A nanobody against a cyanobacterial tetratricopeptide repeat protein

The surface this nanobody covered was built mostly of helices, with nonpolar side chains lying among polar and charged ones. It belonged to our target, a tetratricopeptide repeat protein from Cyanobacteriota.

The target sequence: MSQIQEKHTTAMDLAEAGFTAKLQGNLEQASQLIREAFENEQAAAELIAHQLDAEPSRSILHRSAATLAVDCGEFKAAERLIATALSGNPPEQIAEELKDLFIKINLRPYLERNGINIDNEKINALILKSK

The starting nanobody: QVQLVESGGGLVQTGDSLRLSCAASGRTFSIFYMGWFRQAPGKERELVAAIRLDSGRTYYADFAKGRFTISRDNAKNMLYLRMSSLKPEDTAVYYCAALGHFGYGVDEDNYTYWGQGTQVTVSS

Folding the sequences together gives this model.
């Protein structure tokens, strides 16, 4: 099993435990486990980042790490992961998912900077539909 | 996108065995979990079994343990559910489903791709 695969499998184990803890109401434990899952998936993405021809794995690992980063509130890390993947050769459908995630992270800040006042329910509804 | 197509449903008698198949196509490389769910008339849809694709780890609902086996042929992108010792209460529409991101594979709300379903009817 490659080092990339080991990190991904560890991230899968940790994420599963984290979401299980969340369902059980153990929110502090869930948050810690999901953060550890993010750290392992980020490490897998970093190991493959320079292998521009290792598609689709390169883009999948960046997308999944970025999604976990958002779950953890690590928005700068999520943006970095998205940008790294998009600067390579992502398959079209994964590229669209990465762009959607980037919009999800930045929509409210963008509207606020431009003086556009849209209520939270409408913004959340738009973000949920794009999923 | 991932497309899922179930087959193998039908009418059987109590005690019979049946194998359901699910052909996955499209961007199957992005799938983290696959699972079988079922919905009986007047009931909510429920997990039957799930499999985690990185490791092959399996999960079963209590009613399925010892009677049903989930398996996957990685080379063919096929998911199977072998059902034995079938009972009238197993009558339901069975759905193949896939999860393409992190989540918990026994939680139906996490699944993003769904097949059309195949009917299994078990007569007494």
């Amino acid at each position: 099993m490659s080092q990339i695969q080991e990190k991904h499998t560890t991230a899968m184990d940790l994420a599963e435990a984290g979401f299980t803890a969340k369902l059980q109401g153990n929110l502090e434990q869930a948050s810690q486990l999901i953060r550890e899952a993010f750290e392992n998936e980020q490490a897998a993405a970093e190991l493959i980042a320079h292998q521009l021809d290792a598609e689709p794995s390169r883009s999948i690992l960046h997308r999944s790490a970025a999604t976990l980063a958002v779950d953890c509130g690590e928005f700068k890390a999520a943006e970095r992961l998205i940008a790294t993947a998009l600067s390579g050769n992502p398959p079209e459908q994964i590229a669209e998912e990465l762009k959607d995630l980037f919009i999800k992270i930045n929509l409210r800040p963008y509207l606020e900077r431009n003086g556009i006042n849209i209520d939270n329910e409408k913004i959340n509804a738009l973000i949920l539909k794009s999923k | 996108q991932v497309q899922l197509v179930e087959s193998g449903g039908g009418l059987v008698q109590t005690g019979d065995s049946l194998r359901l198949s699910c052909a996955a196509s499209g961007r199957t490389f992005s799938i983290f979990y696959m699972g079988w769910f079922r919905q009986a008339p007047g009931k909510e849809r429920e997990l039957v079994a799930a499999i985690r694709l990185d490791s092959g780890r399996t999960y079963y609902a209590d009613f399925a343990k010892g009677r049903f086996t989930i398996s996957r042929d990685n080379a063919k992108n096929m998911l199977y559910l072998r059902m034995s010792s079938l009972k009238p209460e197993d009558t339901a529409v069975y759905y193949c489903a896939a999860l393409g991101h992190f989540g918990y594979g026994v939680d139906e709300d996490n699944y993003t791709y769904w097949g059309q379903g195949t009917q299994v009817t078990v007569s007494s």

All structures were predicted, and the outcomes were computed from them rather than measured. Each trial mutated the template, meaning the best nanobody so far. Numbering runs sequentially along each chain, not by an antibody scheme.

The first trial changed glycine 105 to phenylalanine in CDR3, the third binding loop, and the modelled interaction got stronger. Glycine had made no consistent contact, whereas the ring lay against the target's Glu16. The binder's Tyr104 moved from target Glu16 and Thr20 to Phe19, and hydrogen bonds appeared to target Thr9 and Gln93, so the benefit may have been partly indirect. This became the template.

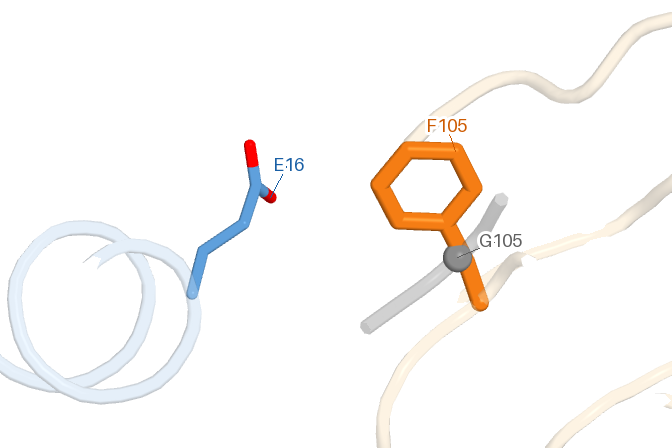
Glycine 105 to phenylalanine beside target Glu16, with the old residue in gray, the new one in orange and the target's in blue. Here and below, any dashes link polar atoms that lie close in one sampled model; the description keeps to bonds found in a majority of the models.

Changing phenylalanine 102 to isoleucine, also in CDR3, weakened the modelled interaction. The ring had nestled among the target's Ala11, Met12, Ala15, Glu41, Ser64 and Leu68. The smaller isoleucine lost Ala15 and Ser64, and the binder's Phe29 lost target Ile94, suggesting a looser fit in this template.

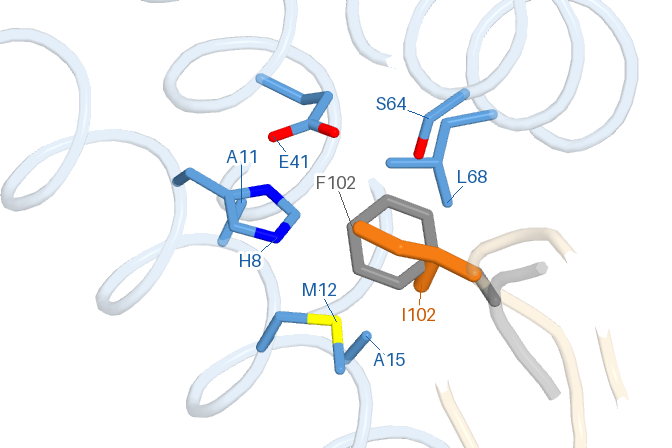
Phenylalanine 102 to isoleucine among target Ala11, Met12, Ala15, Glu41, Ser64 and Leu68.

The next trial paired aspartate 54 to glycine in CDR2 with glycine 103 to aspartate in CDR3. The modelled interaction became far weaker. Position 54 gave up its hydrogen bond to target Thr9 and its packing against Met12. Position 103, which had only grazed target Phe19, now held a negative charge near target Asp71. Either the lost contacts or repulsion could have been responsible.

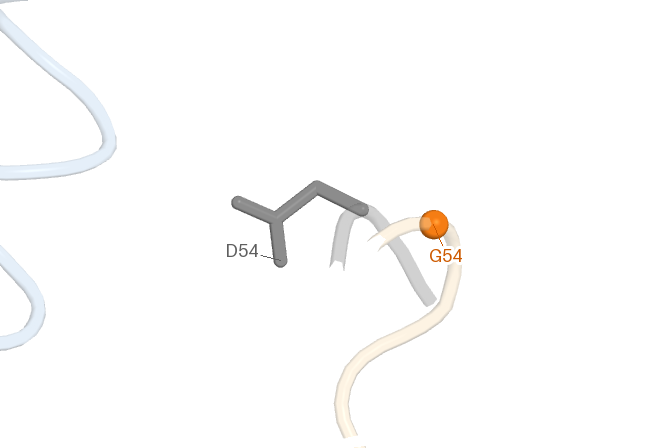
Aspartate 54 to glycine, with the old binder overlaid on the new pose and no target residue near enough to draw.

With arginine 52 to threonine and arginine 57 to isoleucine, both in CDR2, the modelled interaction weakened greatly. The binder's Arg52 had rested on target Met12 and formed salt bridges with Asp13 and Glu16, while its Arg57 had only brushed Glu16. The variant could not be placed reliably. Removing positive charge beside an acidic patch was a plausible cause, though the mutations were not separated.

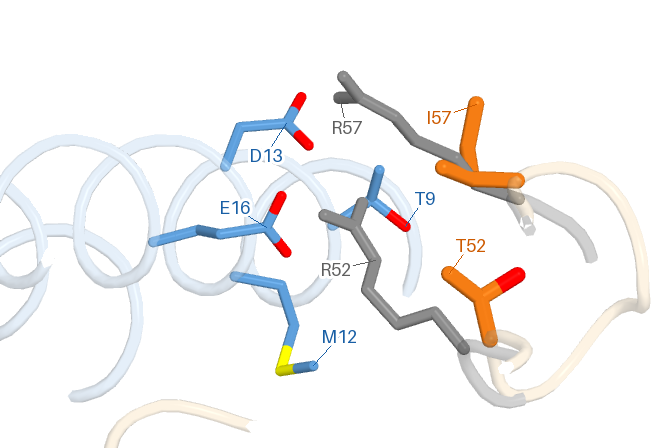
Arginine 52 to threonine and arginine 57 to isoleucine, overlaid on the template's pose near target Thr9, Met12, Asp13 and Glu16.

Glycine 103 to tyrosine, together with phenylalanine 105 to glycine, left the modelled interaction much weaker. Tyrosine found no lasting partner, position 105 lost its packing against target Glu16, and the binder's Phe32 lost target His8. Undoing the earlier gain probably contributed, but the tyrosine's share was unknown.

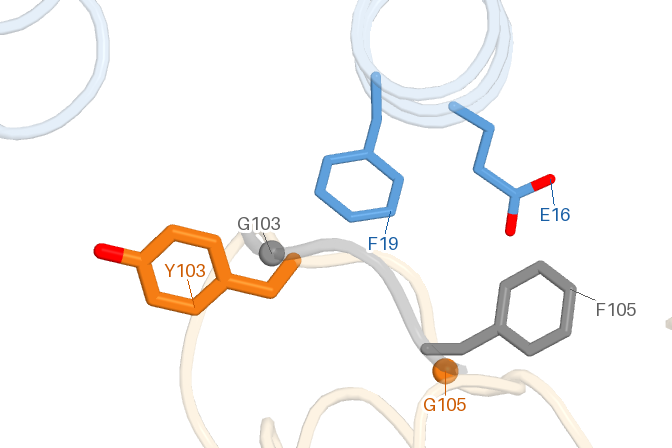
Phenylalanine 105 to glycine and glycine 103 to tyrosine, with target Glu16 and Phe19.

Then came glycine 100 to arginine in CDR3, which strengthened the modelled interaction. The backbone kept its hydrogen bond to the target's Arg63, and the new side chain formed a salt bridge with target Glu97. That pairing apparently outweighed the cost of bringing a positive charge near Arg63. Arg100 joined Phe105 in the template.

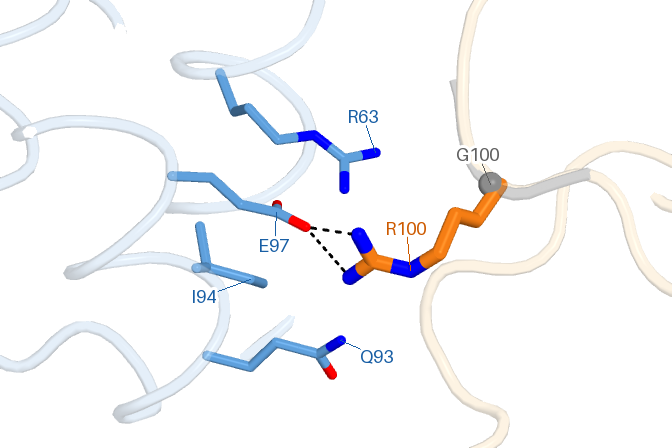
Glycine 100 to arginine beside target Arg63, Gln93, Ile94 and Glu97.

On this template, phenylalanine 102 to isoleucine gave a weaker modelled interaction. Isoleucine retained the target's Met12, Glu41, Ser64 and Leu68 but no longer reached Ala11 or Ala15, as one might expect of a shorter side chain.

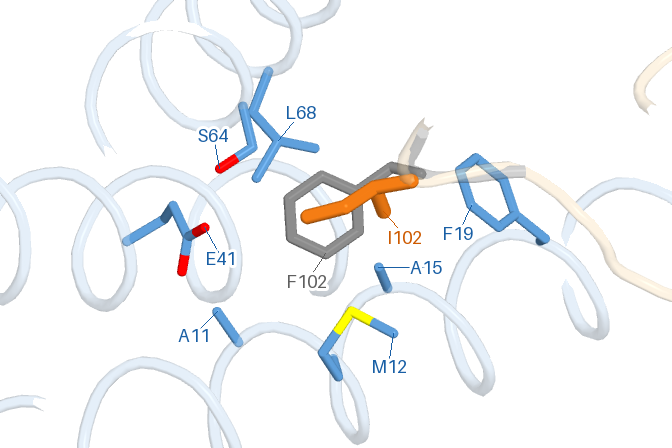
Phenylalanine 102 to isoleucine, with target Ala11, Met12, Ala15, Phe19, Glu41, Ser64 and Leu68.

Mutating arginine 52 to glutamate made the modelled interaction far weaker. No dependable binding position emerged, so there were no new contacts to inspect. An acid had replaced the partner of the target's Asp13 and Glu16, presumably turning attraction into repulsion.

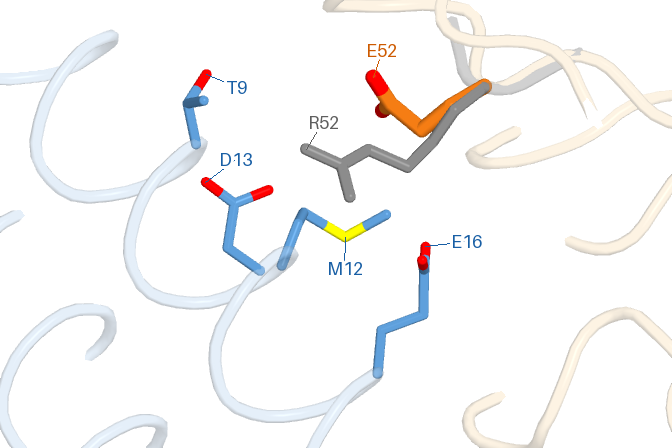
Arginine 52 to glutamate, superimposed on the template's pose beside target Thr9, Met12, Asp13 and Glu16.

Arginine 52 to lysine was combined with aspartate 54 to serine, and the modelled interaction weakened sharply. The binder's placement was again uncertain. Lysine keeps the charge but lacks arginine's broad, flat hydrogen-bonding group, which may have been needed to span target Asp13 and Glu16. Serine may also have failed to replace aspartate's bond to target Thr9.

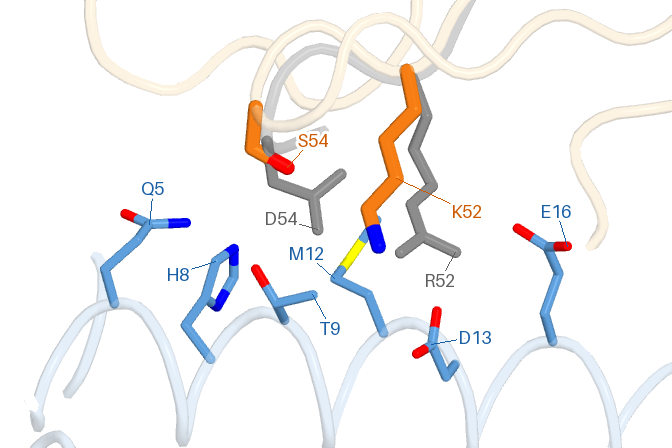
Arginine 52 to lysine and aspartate 54 to serine, overlaid on the template's pose near target Thr9, Met12, Asp13 and Glu16.

When the mutation was glycine 103 to arginine, the modelled interaction got weaker. Yet arginine replaced a glancing contact at target Phe19 with a salt bridge to Asp71, and the binder's Phe102 gained packing against target His8. The contacts did not explain this result.

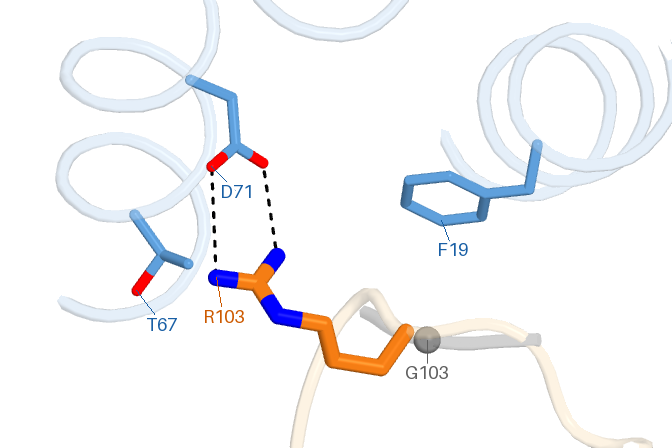
Glycine 103 to arginine, with target Phe19, Thr67 and Asp71.

The following trial combined phenylalanine 102 to isoleucine with glycine 103 to arginine, and the modelled interaction grew stronger. Isoleucine sat against the target's Met12, Glu41, Ser64 and Leu68, giving up Ala11 and Ala15, while arginine bridged to Asp71. Notice that each mutation had made those same contacts alone, on the same template, and each had been unfavorable. Perhaps the smaller residue let the loop accommodate its neighbor's salt bridge more easily, but the contacts did not establish that. Both mutations entered the template.

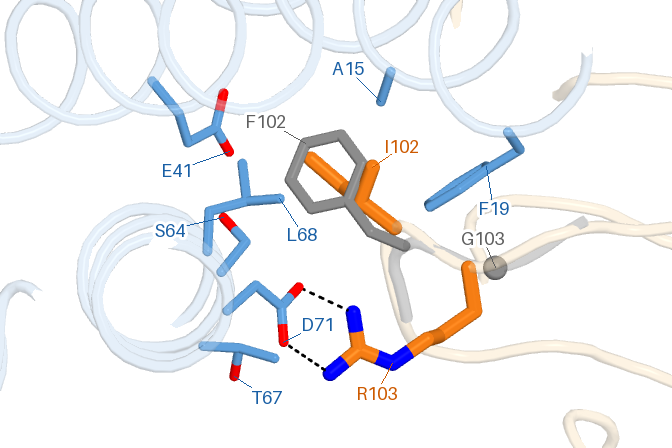
Phenylalanine 102 to isoleucine and glycine 103 to arginine, among target residues including Glu41, Ser64, Leu68 and Asp71.

Phenylalanine 29 to leucine in CDR1, with arginine 103 to tyrosine, produced a much weaker modelled interaction. Phenylalanine had covered a nonpolar target patch of Pro56, Ile60, Pro91 and Ile94, of which leucine reached only Pro56. Tyrosine traded the salt bridge to target Asp71 for packing against Thr67 and Lys131, and the binder's Ile102 lost target Glu41. Either mutation could have carried the cost.

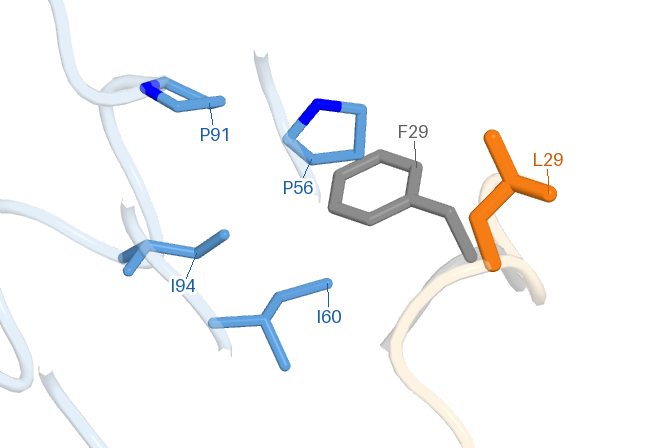
Phenylalanine 29 to leucine beside target Pro56, Ile60, Pro91 and Ile94.

Next, phenylalanine 32 to threonine in CDR1 accompanied arginine 103 to tryptophan. The modelled interaction came out far weaker. The ring at 32 had lain against the target's His8, Met12, Ile60 and Ser64, whereas threonine hardly reached Met12. Tryptophan leaned on target Thr67 and Lys131 in place of the Asp71 bridge, and the binder's Asp54 lost its bond to target Thr9. Again, lost packing and lost charge pairing could not be told apart.

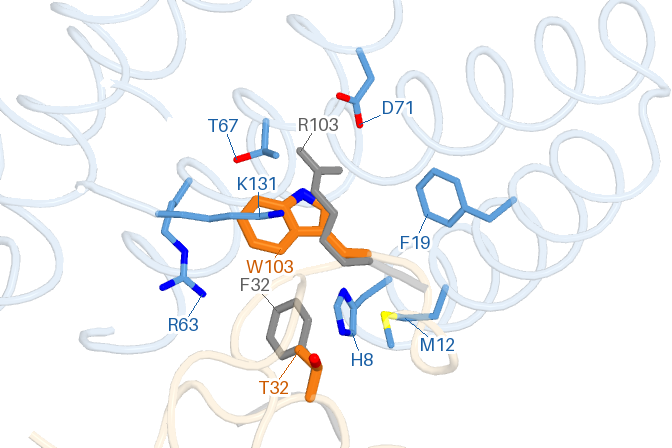
Phenylalanine 32 to threonine and arginine 103 to tryptophan, with target residues including His8, Met12, Thr67, Asp71 and Lys131.

Changing aspartate 54 to histidine weakened the modelled interaction. Aspartate had hydrogen-bonded to the target's Thr9, and histidine made no stable contact, which suggested that this small polar link was useful.

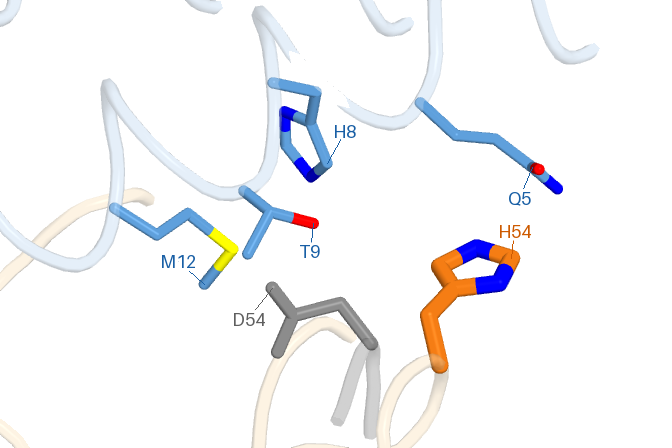
Aspartate 54 to histidine near target Gln5, His8, Thr9 and Met12.

After a mutation of arginine 52 to lysine alone, the modelled interaction was much weaker. Lysine packed against target Glu16 and kept that salt bridge, but lost Asp13 and Met12. The binder shifted: its Ile102 gained target Ala15 and Phe19, while CDR1 lost contacts at target Pro56, Pro91 and Ile60. Positive charge alone was apparently not enough here.

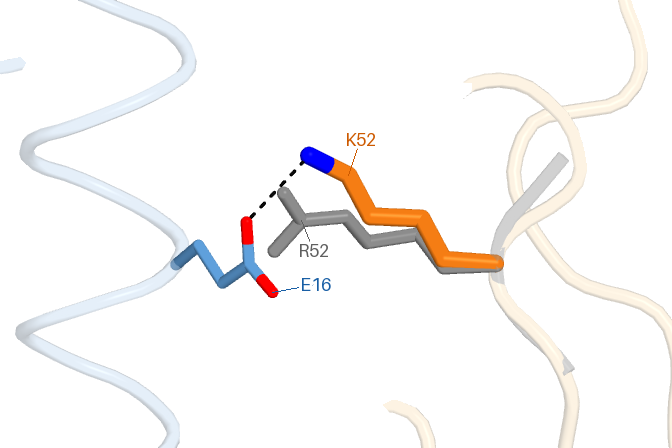
Arginine 52 to lysine beside target Glu16, with the old binder overlaid on the new pose.

Phenylalanine 32 to glutamate led to a weaker modelled interaction. Glutamate hydrogen-bonded to the target's His8 and still touched Met12, but left Ile60 and Ser64. A salt bridge between binder Arg57 and target Glu16 also disappeared. The new hydrogen bond seemed a poor exchange for the ring's broad packing.

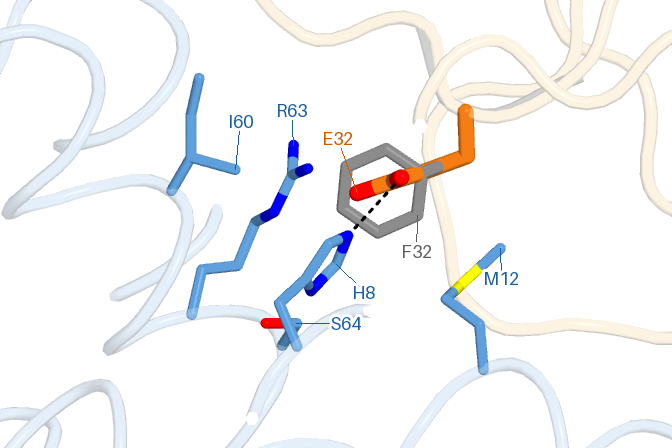
Phenylalanine 32 to glutamate among target His8, Met12, Ile60, Arg63 and Ser64.

With tyrosine 33 to lysine in CDR1, the modelled interaction became far weaker. Tyrosine had both packed against target Met12 and hydrogen-bonded to Glu16. The variant had no trustworthy placement, but a flexible lysine probably could not do both jobs, even with a charge suited to Glu16.

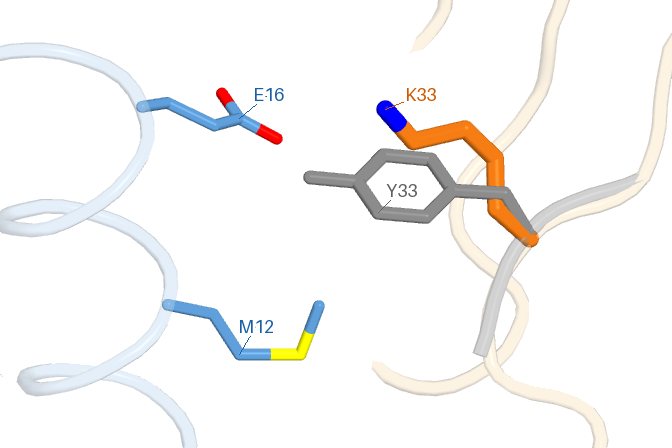
Tyrosine 33 to lysine, superimposed on the template's pose beside target Met12 and Glu16.

The best design overall carried glycine 100 to arginine, phenylalanine 102 to isoleucine, glycine 103 to arginine and glycine 105 to phenylalanine, all in CDR3. Its modelled interaction was far stronger than that of the start, and its interface was predicted with confidence.

Its sequence: QVQLVESGGGLVQTGDSLRLSCAASGRTFSIFYMGWFRQAPGKERELVAAIRLDSGRTYYADFAKGRFTISRDNAKNMLYLRMSSLKPEDTAVYYCAALRHIRYFVDEDNYTYWGQGTQVTVSS

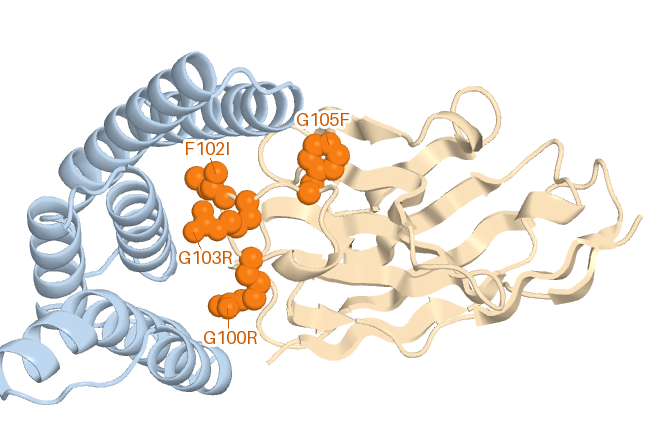
The whole final complex, with the target in pale blue, the binder in pale orange and the side chains that differ from the start as orange spheres.

So what did this target want? Around its Met12, Asp13 and Glu16, the predictions favored binder side chains that combined packing with polar bonds: arginine at 52 and tyrosine at 33, with aspartate at 54 reaching target Thr9. They favored phenylalanine at binder position 32 and, less certainly, at 29, covering the nonpolar surface around target Ile60.

In CDR3, they favored arginine at 100 facing target Glu97, and arginine at 103 facing target Asp71 when paired with isoleucine at 102. Phenylalanine at 105 helped when introduced, although it made no lasting contact in the best design. The predictions argued against replacing the binder's Arg52, even with lysine, against exchanging its CDR1 rings for charged side chains, and against taking either half of the pair at 102 and 103 alone.